# Fitting a nanobody to a sigma-70 region 4 protein

The surface this nanobody covers is mostly helical, with aromatic and aliphatic side chains set among polar and charged ones. It belongs to an RNA polymerase sigma-70 region 4 domain-containing protein from Eubacterium. All structures and effects here come from computational prediction, and real binding may differ.

Target sequence: MDTKKMFEEYWNNKAKIVLCENLIENRKMDMLPSMTQTLSHAPKGKGNESGVERSVIDRMEDDLIISYTNTMEKAKASITAVDKLLKVLNPKARGIVEERYIEKGTVEEIAEKFDLSVSTVNRTIKNTFETLDRISQYIV

Starting nanobody: QVQLQESGGGLVQAGGSLRLSCAASGSVARSSLTTWYRQAPGKQREWVATMYAPGGKYYASSVEGRFTLSRDNAKNTVYLQMNSLKPEDTAVYYCNLLKYSDSYWGQGTQVTVSS

This is the structural model for those sequences.
């Protein structure tokens, strides 16, 4: 498993979740007036058809909604995996990796914050991901 | 620890323009998602636009082509330029900042578009 890539994708996956949630809601809103208007023009004798109309919309049979839902679920799983991997790190390694990949600090800023050399920060990051790559199958 | 303040709302005639600001104080938001929502009286909150800090900009279909996101990193501020405003754009506009696992909301700014 390439755990460094999972951390590099963290914000892309956060973005996907927010976007997909909002795109699903907007798609449902875009569909609802047209769907309701089409059904209301149908001849109605005695049926209480509004419950059926809502059930059809709520089933999420729309291809875009299905696609957005699948993308969102994969992004959530990836974020959950990153969170699990962070929890197994000692506090110093966790702090450095969080600052680099989640807070998007530069290596120089991290070195200053943690009172370390740039060389030590880079080696700590490298060793951390090498360890995570070996053990991730037992954690995620 | 992060506080958001929306500003730039007001009363404008249809076809007019406004620029909303979402200013963050506290910790610098280098990597974050800033999302604009709006809520008209008696309606559910509606997504408007999302800016991902590295560069992604996304808009609801109802505002695409009329609204534009931009950012000033030195001021920790995201802007929503709203052009060609319509009465249906009338709402309280809220910004949301997602930083790491934490979500922050501003208090909102009223936009009223008269016909």
């Amino acid at each position: 498993m390439d755990t460094k890539k999972m951390f590099e994708e963290y914000w892309n996956n956060k973005a996907k979740i927010v976007l997909c949630e909002n795109l699903i809601e907007n798609r449902k809103m875009d569909m609802l007036p047209s769907m309701t208007q089409t059904l209301s023009h149908a001849p109605k004798g005695k049926g209480n058809e509004s419950g059926v109309e809502r059930s059809v919309i709520d089933r999420m049979e729309d291809d875009l909604i299905i696609s957005y839902t699948n993308t969102m679920e994969k992004a959530k799983a990836s974020i959950t995996a990153v969170d699990k991997l962070l929890k197994v790190l000692n506090p110093k390694a966790r702090g450095i990796v969080e600052e680099r990949y989640i807070e998007k600090g530069t290596v120089e800023e991290i070195a200053e914050k943690f009172d370390l050399s740039v060389s030590t920060v880079n080696r700590t990051i490298k060793n951390t991901f090498e360890t995570l790559d070996r053990i991730s199958q037992y954690i995620v | 620890q992060v506080q958001l303040q929306e500003s730039g709302g007001g009363l404008v005639q249809a076809g007019g323009s406004l620029r909303l600001s979402c200013a963050a104080s506290g910790s610098v938001a280098r990597s974050s998602l800033t999302t604009w929502y709006r809520q008209a009286p008696g309606k559910q909150r509606e997504w408007v636009a999302t800016m991902y800090a590295p560069g992604g900009k996304y808009y609801a279909s109802s505002v695409e082509g009329r609204f534009t996101l931009s950012r000033d990193n030195a001021k920790n501020t995201v802007y929503l330029q709203m052009n060609s405003l319509k009465p249906e754009d009338t709402a309280v506009y809220y910004c949301n900042l997602l930083k790491y696992s934490d979500s922050y909301w501003g208090q909102g700014t009223q936009v009223t578009v008269s016909s």

Residues are numbered sequentially along each chain, not by an antibody scheme. At the start, the binder's CDR1 loop meets target W11, K14, A15, V18, K104 and E109. CDR2 covers target W11, N12, A15 and L19, CDR3 reaches I102, and the framework meets N22, L23, N26 and D30. Each round mutates the working design, the best so far, and is compared with it.

## Round 1: L98Q+Y100I

Q: What happens when CDR3 takes a polar glutamine and trades its tyrosine for isoleucine?

A: Predicted binding is essentially unchanged. Binder position 98 only grazes target W11 and V18 with either side chain, while I100 keeps the tyrosine's contact with target I102 and adds Y10. The extra contact brings no net benefit, and the starting sequence remains the working design.

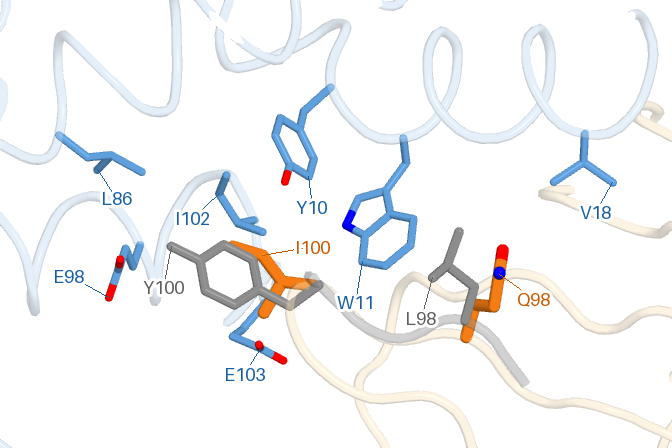
L98Q+Y100I near target Y10, W11, V18 and I102, with old side chains gray, new ones orange and target residues blue. The close-ups each come from a single predicted structure, whose polar contacts are dashed; the text counts only contacts that most of the models share.

## Round 2: Y58P+Y100F

Q: How does the binder respond to proline in CDR2 and phenylalanine in CDR3?

A: The pair is predicted to weaken binding and is dropped. Binder Y58 rests on target L19 and Y100 on I102, but the variant has no reliable placement to compare. Proline removes an aromatic ring and may distort the backbone, though either mutation could be responsible.

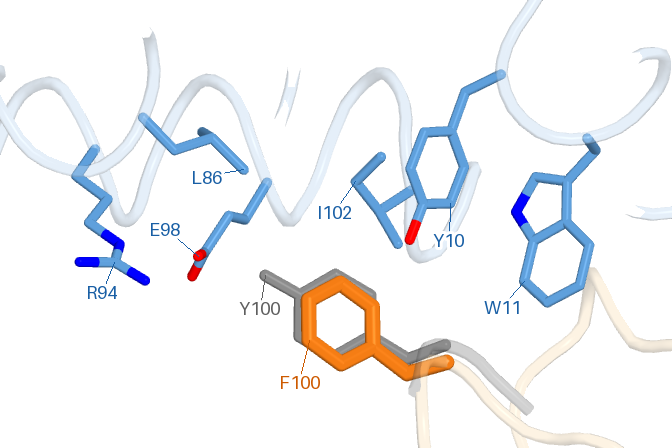
Y100F with target Y10, W11, E98 and I102.

## Round 3: S31L

Q: What does leucine do in place of a small serine in CDR1?

A: The modelled interaction stays about as strong. Binder S31 lies against target W11 and K104, whereas L31 finds no lasting partner. Binder S32 picks up W11 and R30 picks up K104, so the neighbors appear to compensate. The working design keeps serine.

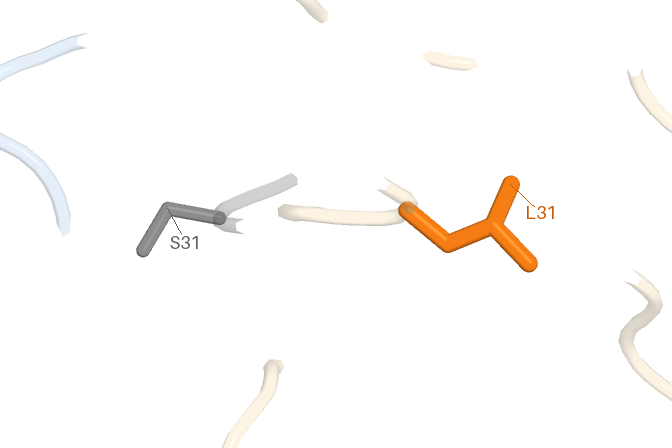
S31L, with the old binder laid onto the new pose and no target residue close enough to draw.

## Round 4: R30Y+L33F

Q: How do two aromatic rings fare in CDR1?

A: Predicted binding is reduced, and neither is kept. Beforehand, binder R30 forms a salt bridge with target E109, and L33 sits on K14, A15 and V18. The variant's position is too uncertain to assign contacts. Losing the charge or crowding the helix could each explain the result.

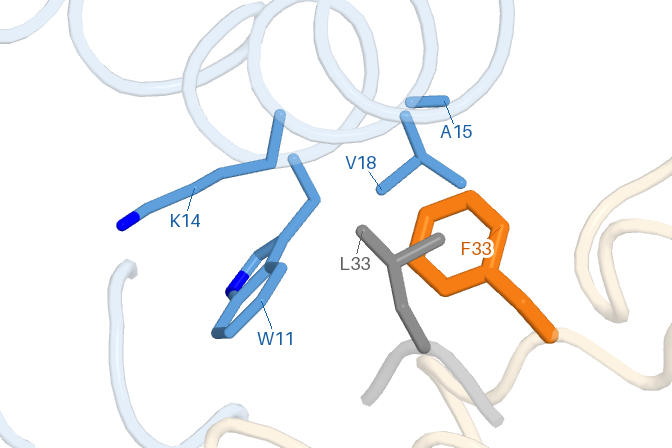
L33F with target W11, K14, A15 and V18.

## Round 5: S31T+S32D

Q: What follows when adjacent CDR1 serines become threonine and aspartate?

A: The modelled interaction gets weaker. Binder S31 contacts target W11 and K104, and S32 brushes W11, but after mutation no dependable pose emerges. A negative charge beside the tryptophan may be unwelcome, although threonine's effect cannot be separated from it. Both serines stay.

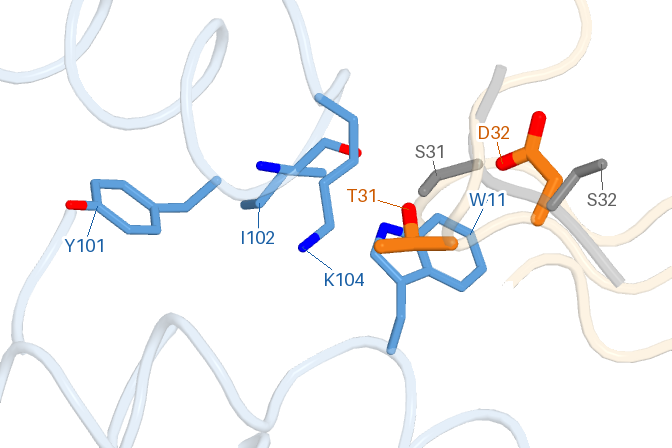
S31T+S32D laid onto the earlier design's pose, with target W11, I102 and K104.

## Round 6: L98V

Q: What is the effect of a shorter hydrophobic side chain at this CDR3 position?

A: Predicted binding holds roughly level. Binder V98 still skims target W11 but no longer reaches V18, and binder Y52 loses its packing on target N12. Together with round 1, this suggests that position 98 contributes little. Leucine is retained.

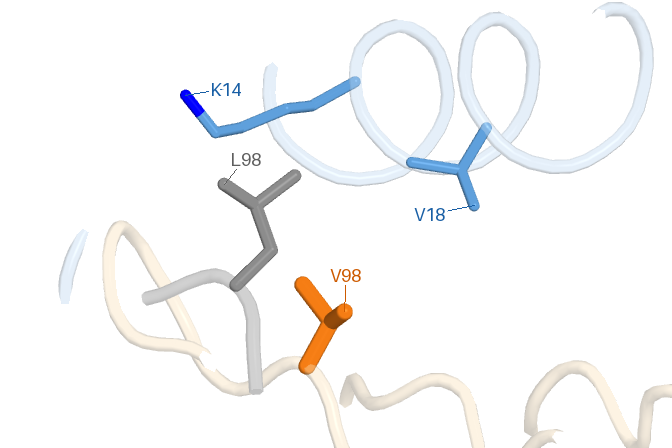
L98V with target K14 and V18.

## Round 7: S31P

Q: What happens when proline enters CDR1?

A: S31P is predicted to strengthen binding and joins the working design. The contacts do not explain why: P31 gives up serine's hold on target W11 and K104, binder R30 loses its salt bridge to E109, and Y52 stops packing on N12. Proline restricts the backbone, so it may favor a useful loop shape that leucine does not.

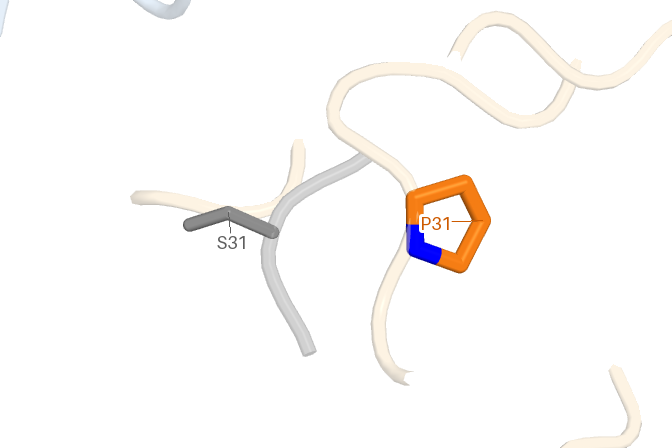
S31P, with the old binder laid onto the new pose and no target residue near enough to show.

## Round 8: L33V

Q: How does valine compare with leucine where CDR1 meets the target helix?

A: Valine is predicted to weaken binding. Binder L33 now rests on target A15 and V18, and V33 keeps both while adding W11. The contacts alone do not account for the loss, and touching more residues need not mean fitting them better. L33 stays.

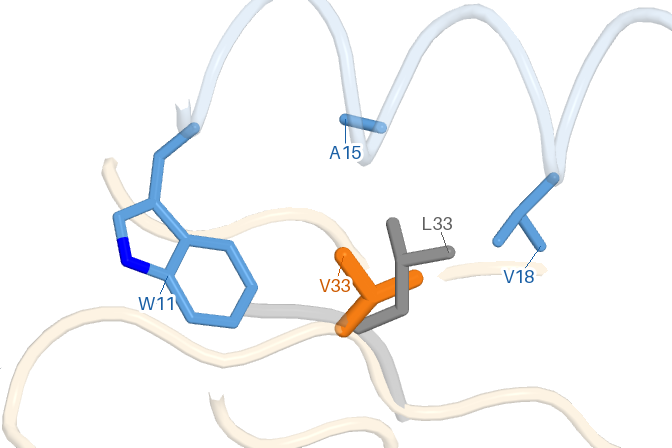
L33V with target W11, A15 and V18, the old binder laid onto the new pose.

## Round 9: K99Q

Q: What comes of replacing a CDR3 lysine with neutral glutamine?

A: The modelled interaction gets stronger, and Q99 is carried forward alongside P31. Neither side chain holds a consistent contact with the target, so the effect is presumably indirect. Removing the positive charge might alter the loop's shape or its electrostatic surroundings.

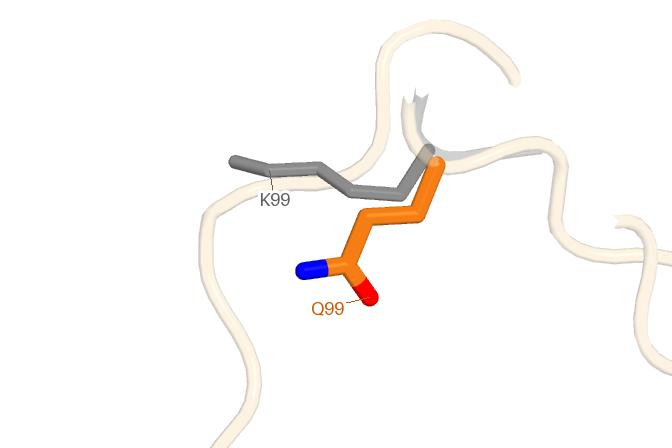
K99Q, with no target residue close enough to draw.

## Round 10: L33I

Q: What if binder L33 keeps its size but branches closer to the backbone?

A: Predicted binding is sharply reduced. I33 adds target W11 and K14 to leucine's A15 and V18, and the binder shifts. Its P31 gains target W11 and K104, and Y100 gains I102, but in CDR2, Y52 leaves K16 and L19, and P54 leaves N12. Here the new contacts apparently fail to pay for the rearrangement, and the mutation is set aside.

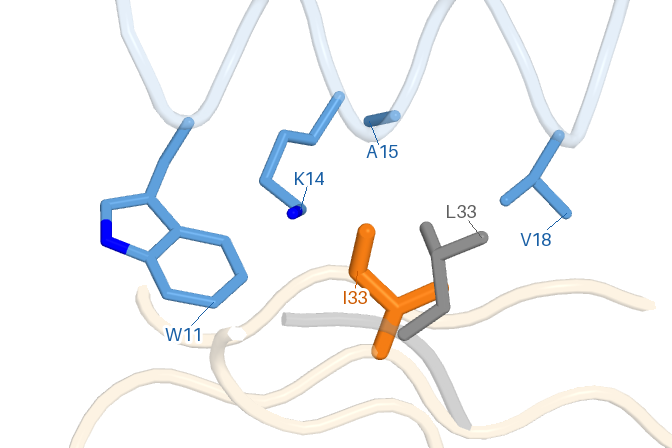
L33I with target W11, K14, A15 and V18, the old binder laid onto the new pose.

## Round 11: Y100L

Q: How does leucine serve in place of the CDR3 tyrosine?

A: The modelled interaction gets much weaker, so tyrosine stays. Binder Y100 lies on target W11 and K104 at this stage, and L100 keeps only W11. The pose moves: binder P31 gains W11 and K104, and framework E46 meets target M29, while CDR2 loses the same packing as in round 10. Since isoleucine was tolerated in round 1, the need for tyrosine may depend on the surrounding sequence and pose.

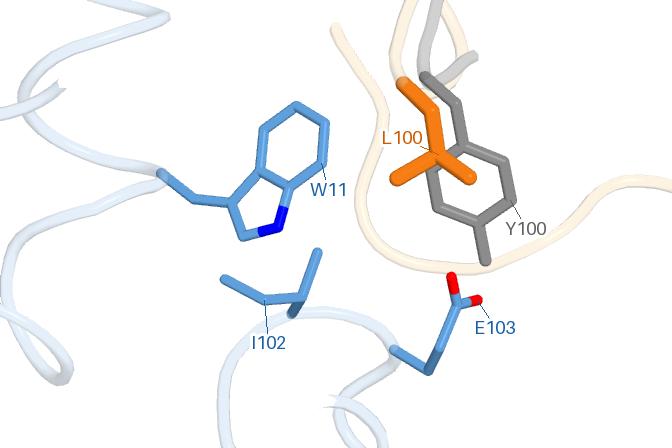
Y100L with target W11, I102 and E103, the old binder laid onto the new pose.

## Round 12: L33I+D102G

Q: What happens when isoleucine in CDR1 comes with glycine in place of a CDR3 aspartate?

A: Predicted binding is improved, and both mutations enter the working design. Binder I33 again spans target W11, K14, A15 and V18, extending leucine's patch. In the shifted pose, binder R30 and P31 reach target E103, and P31 also meets W11. Binder Y52 gives up K16, L19 and a hydrogen bond to the backbone of N12.

Binder position 102 has no persistent target contact before or after, yet D102G is the only difference from round 10. Glycine may let CDR3 adjust, or losing the negative charge may ease the approach to the target's glutamates. D102G is not tried alone, so the gain belongs to the pair.

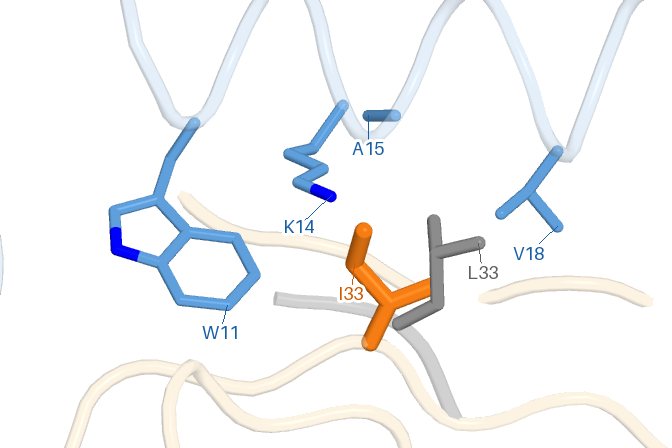
L33I from the double mutant, with target W11, K14, A15 and V18 and the old binder laid onto the new pose.

## Round 13: A29S+P54D

Q: How do serine in CDR1 and aspartate in CDR2 affect the complex?

A: Together they are predicted to weaken binding greatly and are discarded. Binder S29 lightly touches target E103, which alanine does not, while R30 loses its packing there. Position 54 makes no regular contact with either side chain. These modest changes do not reveal which mutation is responsible.

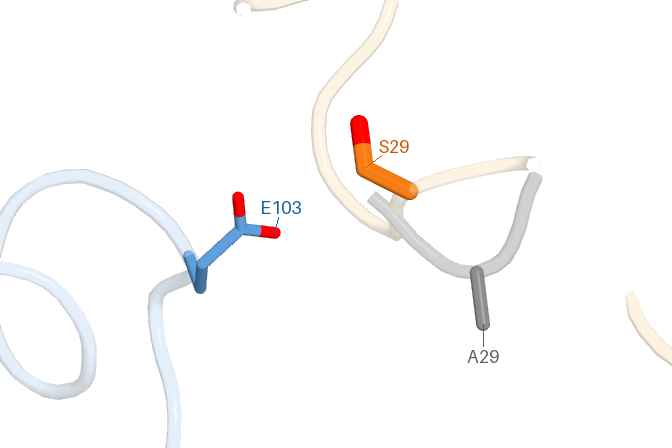
A29S with target E103, the old binder laid onto the new pose.

## Round 14: P31G+Y100F

Q: What follows from glycine in CDR1 and phenylalanine in CDR3?

A: Predicted binding falls steeply. Binder P31 fits against target W11, E103 and K104, which G31 only brushes. Binder Y100 now contacts target Y10, E98, I102 and E103 and hydrogen-bonds to E98, while F100, lacking the hydroxyl, keeps only I102 and E103. Binder R30 also slips off E103. A looser loop and the lost hydrogen bond may both contribute, and the working design is left as it is.

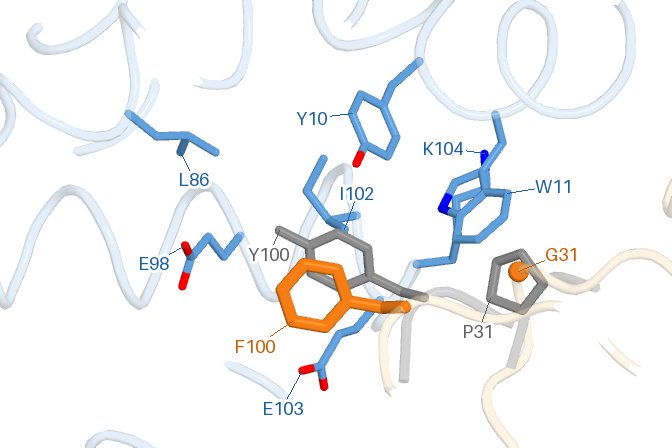
P31G+Y100F with target Y10, W11, E98, I102, E103 and K104.

## Round 15: Y58F

Q: What does removing the hydroxyl from this CDR2 tyrosine do?

A: Predicted binding is about the same. Both rings rest on target L19, a nonpolar contact that seems to need no hydroxyl. Binder Y58 is kept.

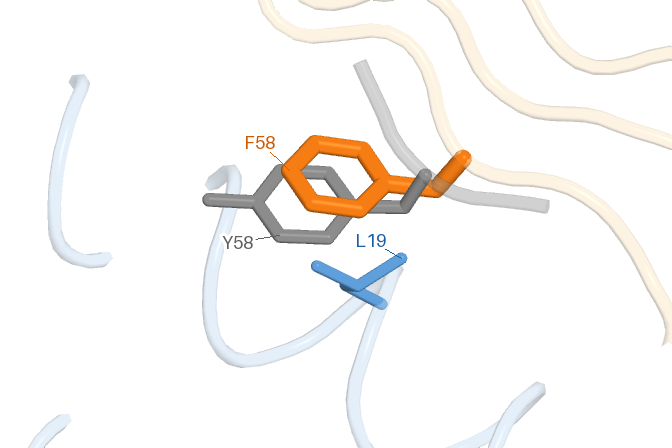
Y58F with target L19.

## Round 16: P54D

Q: What does the CDR2 aspartate do by itself?

A: The modelled interaction gets far weaker, so proline stays and P54D alone could account for round 13. Neither side chain contacts the target steadily, and binder Y52 even regains target L19, so contacts offer no explanation. Proline may support the CDR2 turn, or the added charge may be unfavorable.

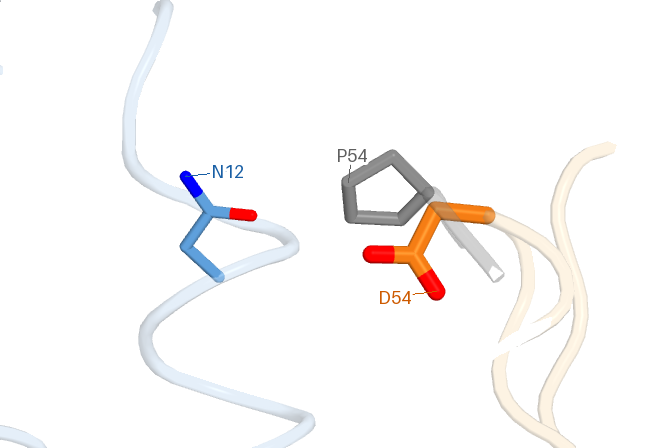
P54D with target N12.

## The resulting design

The best design comes from round 12 and carries S31P+L33I+K99Q+D102G. Its predicted binding is much stronger than the starting nanobody's, and its interface is modelled with confidence.

Final sequence: QVQLQESGGGLVQAGGSLRLSCAASGSVARPSITTWYRQAPGKQREWVATMYAPGGKYYASSVEGRFTLSRDNAKNTVYLQMNSLKPEDTAVYYCNLLQYSGSYWGQGTQVTVSS

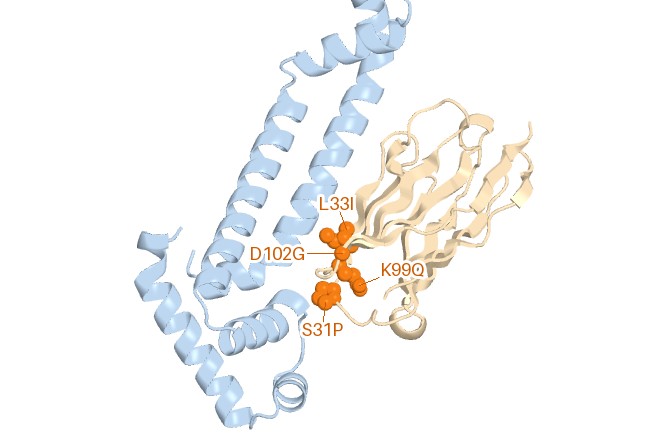
The whole final complex, with the target pale blue, the binder pale orange and side chains that differ from the start as orange spheres.

## What this target wants from a binder

The predictions favor nonpolar cover along the target helix running from W11 to L23. Binder P31 meets W11 along with nearby E103 and K104, and I33 covers W11, K14, A15 and V18, though isoleucine is favored only together with G102. Binder Y52 rests on A15, and either tyrosine or phenylalanine at 58 suits L19. Framework W47 lies on target N22, L23 and N26, while S61 hydrogen-bonds to N26 and D30, although neither binder position is varied here.

The target's acidic patch is met by complementary groups. Binder R30 forms a salt bridge with E99, and Y100 offers a hydroxyl to E98 while packing against Y10, I102 and E103.

Away from direct contact, the predictions favor proline at binder position 54 and uncharged residues at 99 and 102. They disfavor aspartate at 54, valine at 33, leucine at 100 and the P31G+Y100F pair, each in the design where it is tried. Against this target, loop shape and neighboring mutations appear to matter as much as added contacts.